# Tuning an antibody against a ComEA family DNA-binding protein

The target is a bacterial ComEA family DNA-binding protein: MKRLRTFLFLALAGIHSAFGAVNLNTATVAELDSVKGIGPSKAQAIVDYRTKNGPFKSLDDLKNIKGFGDKSIARMKDELTVGPAKK

The starting antibody Fv is: VH: QVQLVQSGAEVKKPGASVKVSCKASGYTFADQFMHWVRQAPGQGLEWMGRITWVDADTKYAPRLQDRVTMTRDTSTSTVYMELSSLRSEDTAVYYCARLGYEDGDYWGQGTTVTVSS VL: DVVMTQSPLSLPVTLGQPASISCKSSQSLDDGDGVSYLNWFQQRPGQSPRRLIYEATSRASGVPDRFSGSGSGTDFTLKISRVEAEDVGVYYCMQDLESLLTFGQGTRLEIK

All structures and effects of sequence changes described here are computed predictions, not measurements. Numbering runs sequentially along each chain, with H: and L: marking the antibody's heavy and light chains and target residues left unprefixed.

## The acidic patches and the loop around target G69

Suppose H:K59D + L:S99R goes into the binder. What happens to its predicted binding? It weakens. L:S99 hydrogen-bonds to target D33, and arginine replaces that bond with a salt bridge, while H:59 gives up a faint contact with the same residue. Either swap could be responsible, so the starting design remains the parent sequence, the best so far and the base for the next variant.

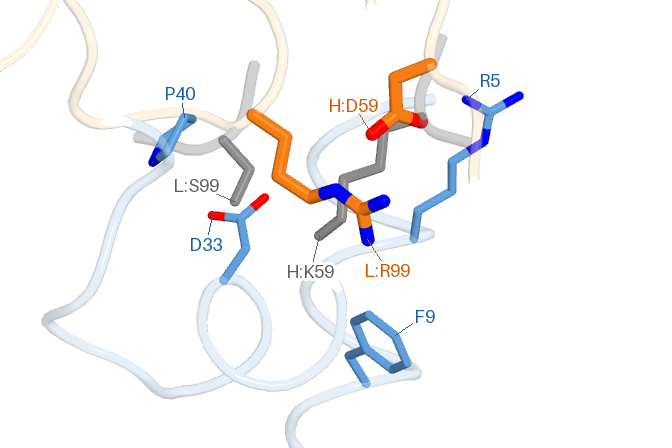
L:S99R and H:K59D near target D33 and P40, with old side chains gray, new ones orange and target residues blue. In every panel, a dashed line is a polar contact in that particular model; the discussion ignores those that don't recur across predictions.

Would ordering H:D31F + H:D103R + L:L101I give me a better binder? No, the prediction is a worse one. H:D103R turns a like-charge encounter with target D48 into a salt bridge, and L:I101 still rests against P40. But H:D31 sits against T28 and V29 and hydrogen-bonds to the V29 backbone, whereas phenylalanine only grazes Q44. That loss may outweigh the improved charge pairing, although the bond from L:S99 to D33 disappears too.

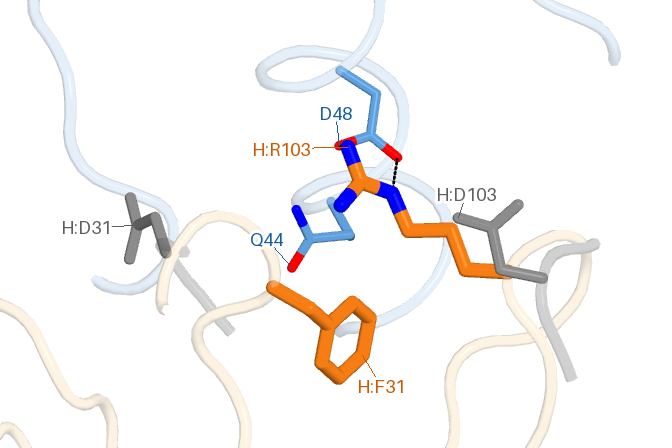
H:D31F and H:D103R with target Q44 and D48, the old binder overlaid on the new pose.

Is L:D33E + L:L97D deleterious to binding? No, it is predicted to be advantageous. The longer glutamate reaches target G67 and keeps hydrogen bonds to G69 and S72, though it loses the one to the K71 backbone. L:D97 only skims G39 and P40, and L:D31 settles against K42. The contacts don't reveal which swap helps, and both enter the parent sequence.

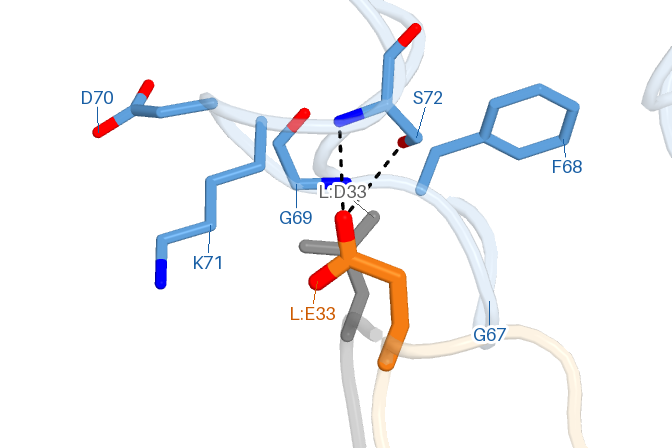
L:D33E beside the target stretch from G67 to S72.

## The helices around target V29 and D33

Should I expect H:Q32N + H:F33V + L:D96Q to leave binding intact, or change it? Expect a large change for the worse, with no reliable placement of the antibody on the target. In the parent sequence, H:F33 lies across target V29, D33 and P40, while the other two positions make only glancing contact. Losing the broad aromatic ring is a plausible cause, but it isn't tested alone.

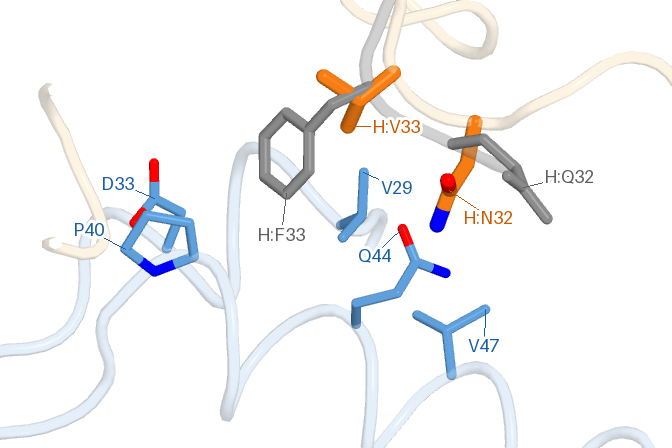
H:F33V and H:Q32N overlaid on the parent's pose, with target V29, D33, P40 and Q44.

Does H:D31Y + L:D96I + L:S99G compromise binding relative to the parent sequence? Yes, predicted binding suffers badly, and the complex is too uncertain to read new contacts from. The variant removes the side chains that hydrogen-bond to the target's V29 backbone and to D33, and puts a hydrophobic residue near S41. Any of these could contribute.

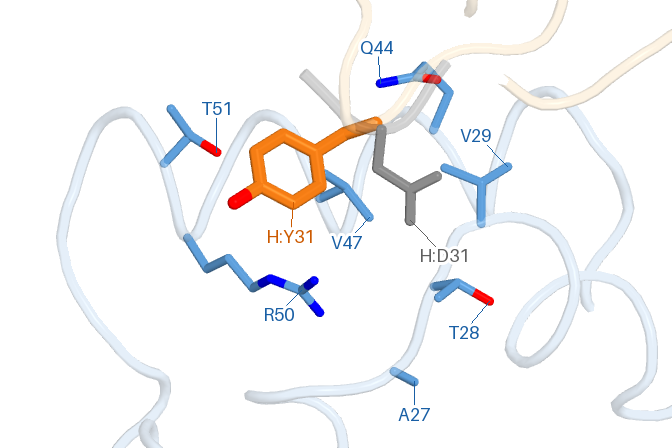
H:D31Y among target T28, V29, Q44 and V47.

Can the H:D55P + H:K59D + L:S58T variant out-bind the parent sequence? No, it is predicted to fall far short, and no convincing binding mode emerges. H:D55 hydrogen-bonds to target T28, while H:K59 and L:S58 only brush D33 and K66, respectively. Proline cannot supply that side-chain bond and might also distort CDR-H2, though the three effects can't be separated.

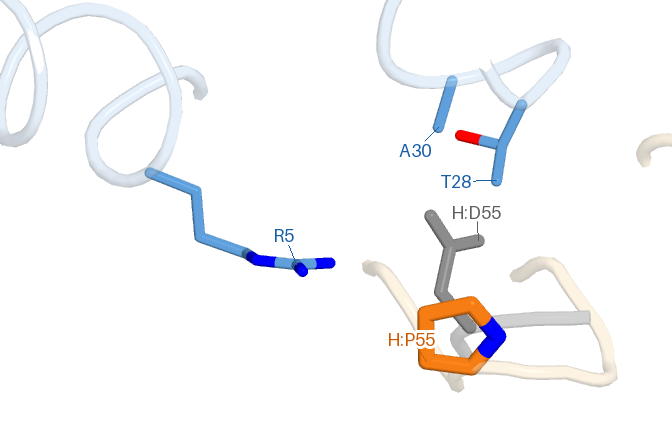
H:D55P with target R5, T28 and A30.

What happens to binding if L:L101Y is introduced alone? It is expected to weaken. Leucine has only slight contact with target P40 in the parent sequence. Tyrosine presses against that proline, and L:D96 gains a hydrogen bond to S41. These apparent gains don't explain the result, a reminder that more contact need not mean a better design.

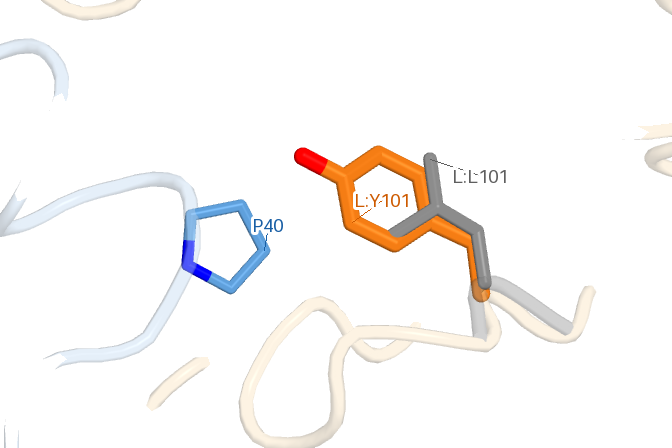
L:L101Y next to target P40.

Would H:R50E + H:D57Y + L:D97S be a better binder to order? No, it is modelled as a worse one. H:R50 forms a salt bridge with target D33, and glutamate puts a negative charge there instead. H:Y57 keeps the contact with A30, while L:S97 has no lasting contact. The charge reversal is the natural suspect, and a new salt bridge from H:D103 to K52 does not rescue the variant.

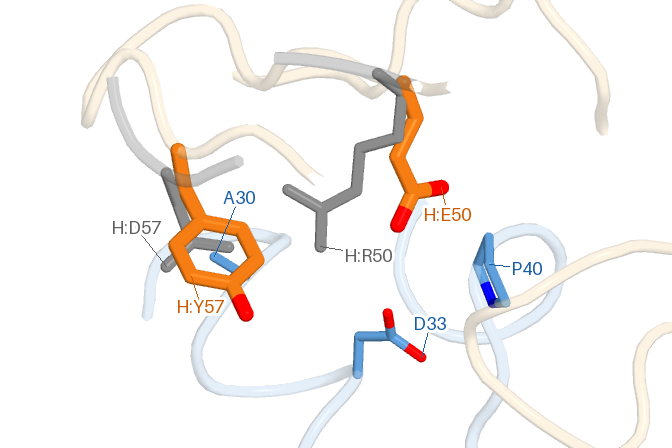
H:R50E and H:D57Y with target A30, D33 and P40.

Is H:D31L by itself deleterious? Yes, severely so in the prediction, which no longer settles on a bound arrangement. Leucine is branched like aspartate and not much larger, but its side chain cannot accept a hydrogen bond from the target's V29 backbone. V29 begins a helix, where exposed backbone NH groups often welcome a short acidic side chain. This lone swap suggests that such a fit anchors the interface.

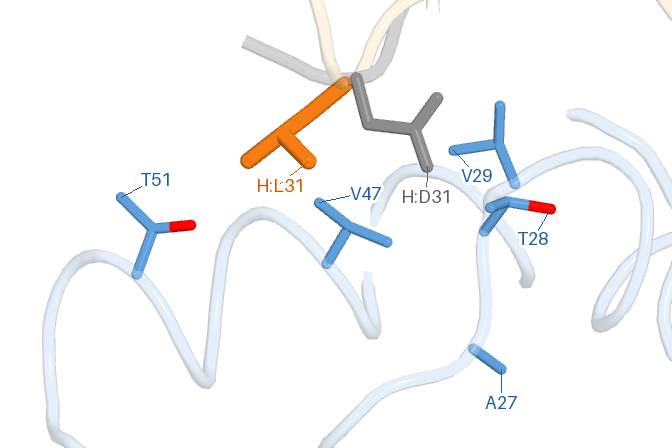
H:D31L near target A27, T28, V29 and V47.

## The surface around target P40 and S41

Should I expect L:Y37Q to change binding? No, predicted binding stays about the same. Tyrosine lies against target S41 and K42, which glutamine hardly reaches. Meanwhile, hydrogen bonds appear from L:S58 to K66 and from L:D96 to S41. Either the ring contributes little or these bonds compensate. With no clear gain, the parent sequence keeps its tyrosine.

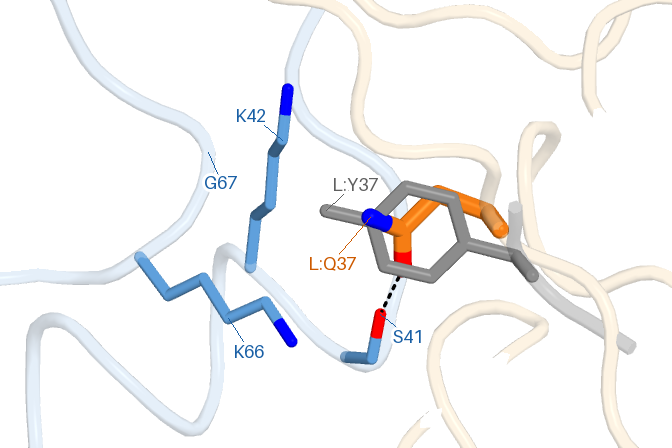
L:Y37Q with target S41, K42, K66 and G67.

Does H:Q32Y + H:F33E compromise binding? Yes, the computed loss is large, leaving no trustworthy pose. H:Q32 is peripheral, but the H:F33 ring covers target V29, D33 and P40. Glutamate would bring a negative charge to a surface that is partly hydrophobic and partly acidic. As with the valine variant, the missing ring looks important, although H:32 changes on both occasions.

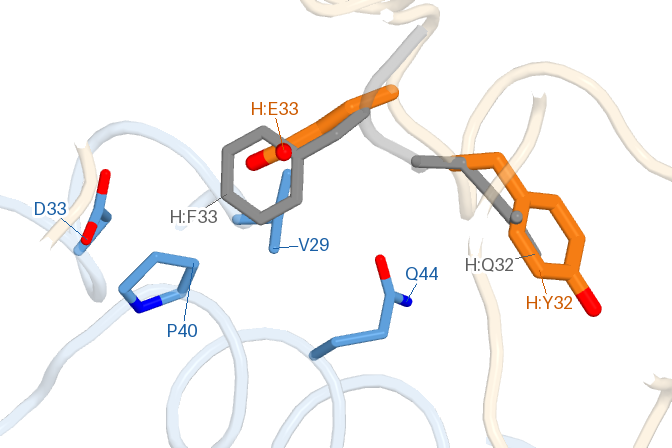
H:F33E and H:Q32Y overlaid on the parent's pose, with target V29, D33, P40 and Q44.

Can H:D57L + L:D97F out-bind the parent sequence? No, its predicted binding falls short. Leucine touches target A30 just as aspartate does, and phenylalanine stays at the fringe of G39 and P40. The contacts offer no clear explanation, beyond showing that the added hydrophobic bulk finds no new partner.

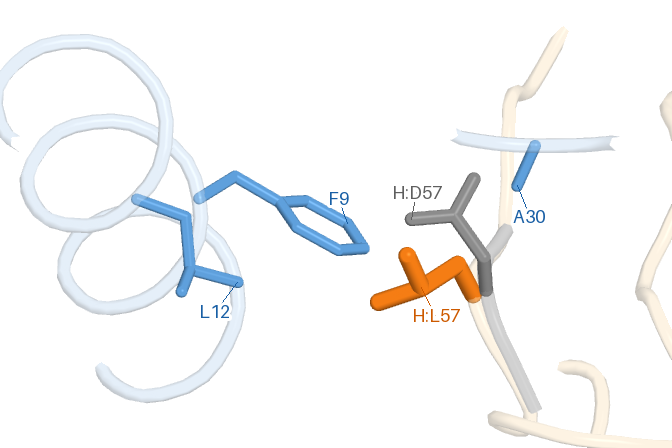
H:D57L with target F9, L12 and A30, the old binder overlaid on the new pose.

Suppose the only swap is L:S99N. How does binding respond? It is predicted to weaken sharply, and the antibody's position becomes uncertain. Serine hydrogen-bonds to target D33. Asparagine can donate hydrogen bonds too, but it is larger and presents them at different angles, so this site seems to need serine's particular geometry as well as its polarity.

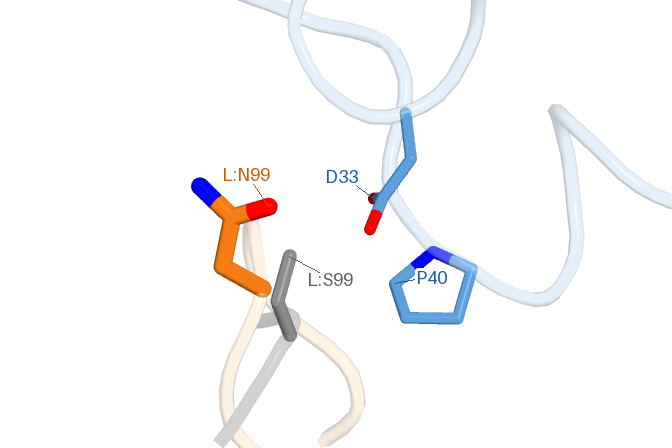
L:S99N beside target D33 and P40.

Would ordering H:F29I + H:G100N + L:D96S improve on what I have now? Yes, it is predicted to be a better binder. Where glycine makes no lasting contact, H:N100 leans on target Q44 and hydrogen-bonds to D48. L:S96 turns a marginal contact into hydrogen bonds to S41 through both side chain and backbone, though H:Y101 loses touch with S41. H:29 has no regular contact before or after. The new polar bonds plausibly explain the gain, but no swap is isolated, and all three join the parent sequence.

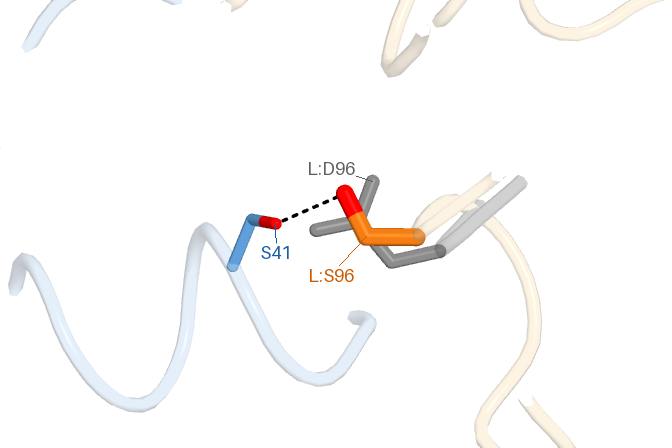
L:D96S next to target S41.

## The flanks at target T28 and from K66 to R75

Is H:D55L + L:E55L + L:S99Y harmful to binding? Yes, it is predicted to be very harmful. The leucines still touch target T28 and K66, but the hydrogen bond to T28 and the salt bridge to K66 are gone. Tyrosine at L:99 also forfeits the bond to D33. Each swap removes a polar interaction, and nonpolar contact appears to be a poor substitute.

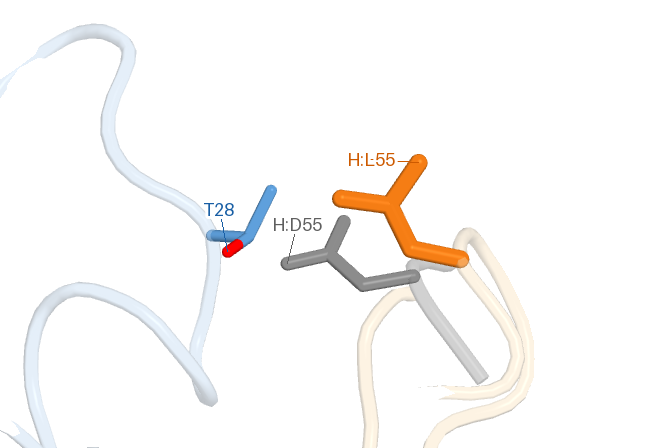
H:D55L with target T28, the old binder overlaid on the new pose.

Should I expect H:D31Q + L:V35W to leave binding intact? No, expect it to become much worse. Glutamine preserves the hydrogen bonds to target V29 and Q44, but trades the close fit against T28 and V29 for contact with V47. Tryptophan touches K66, as valine does. The length or charge of H:31 may matter beyond its hydrogen bonds, or the bulky tryptophan may be at fault.

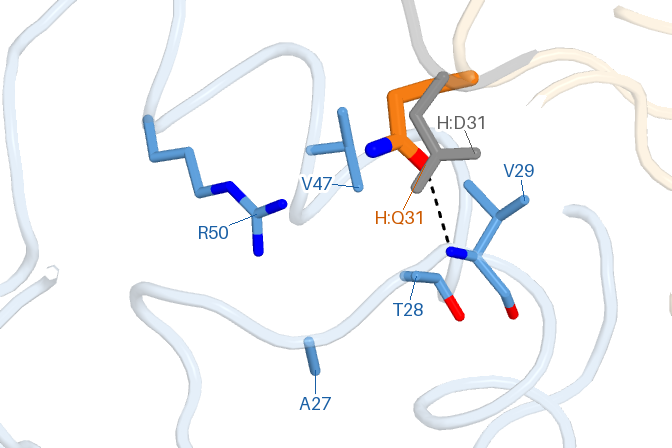
H:D31Q among target A27, T28, V29 and V47.

Does L:E33D compromise binding relative to the parent sequence? No, it is a predicted improvement, and it is carried forward. Glutamate here hydrogen-bonds only to target S72, while the restored aspartate also engages the backbone of G69 and K71. The shorter side chain seems to seat its carboxylate better where this loop enters a helix. That hints that L:L97D drove the earlier paired gain, although other positions have changed in between.

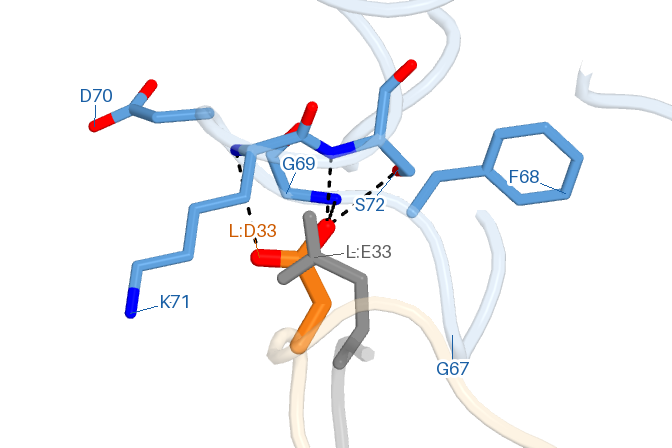
L:E33D beside the target stretch from G67 to S72.

Can the H:D31I + H:K59G + L:D31N variant out-bind the parent sequence? No, it is computed to fall far short, without a dependable bound structure. L:D31 forms salt bridges with target K42 and R75, which neutral asparagine cannot do, while H:K59 only grazes D33. The variant also removes H:D31 from its place beside V29, so the cost of losing the light-chain charge remains unknown.

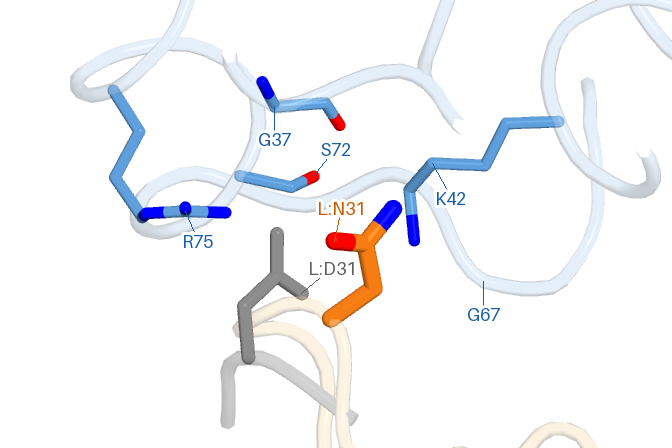
L:D31N overlaid on the parent's pose, with target K42, S72 and R75.

## The interface as a whole

The best design overall carries H:F29I + H:G100N + L:D96S + L:L97D, with L:33 back at its original aspartate. It is predicted to bind far better than the starting antibody, and its interface is modelled with confidence.

Its sequence is: VH: QVQLVQSGAEVKKPGASVKVSCKASGYTIADQFMHWVRQAPGQGLEWMGRITWVDADTKYAPRLQDRVTMTRDTSTSTVYMELSSLRSEDTAVYYCARLNYEDGDYWGQGTTVTVSS VL: DVVMTQSPLSLPVTLGQPASISCKSSQSLDDGDGVSYLNWFQQRPGQSPRRLIYEATSRASGVPDRFSGSGSGTDFTLKISRVEAEDVGVYYCMQSDESLLTFGQGTRLEIK

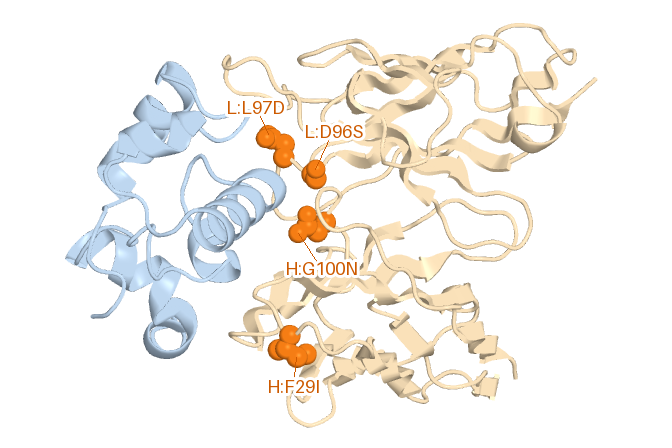
The final complex, with the target pale blue, the binder pale orange and side chains that differ from the start as orange spheres.

What does this target want from a binder? The predictions favor short polar side chains in precise positions. The firmest evidence comes from single swaps: aspartate at H:31 against target T28 and V29, aspartate at L:33 against the backbone from G69 to S72, and serine at L:99 beside target D33.

Variants with several swaps give less direct support to the rest. They favor an aromatic ring at H:33 over V29 and P40, along with complementary charges: H:R50 for D33, L:E55 for K66, and L:D31 for K42 and R75. They also favor hydrogen-bonding partners for T28, D48 and S41, supplied by H:D55, H:N100 and L:S96, and an aspartate at L:97 whose role the contacts leave unclear. L:Y37 looks more forgiving, since glutamine does about as well.

The predictions argue against replacing the polar anchors with hydrophobic residues, removing the H:F33 ring, facing target D33 with an acid, or enlarging L:99 and L:101. They favor keeping the existing anchors over gaining a salt bridge at their expense, and adding hydrogen bonds from positions that have little contact to lose.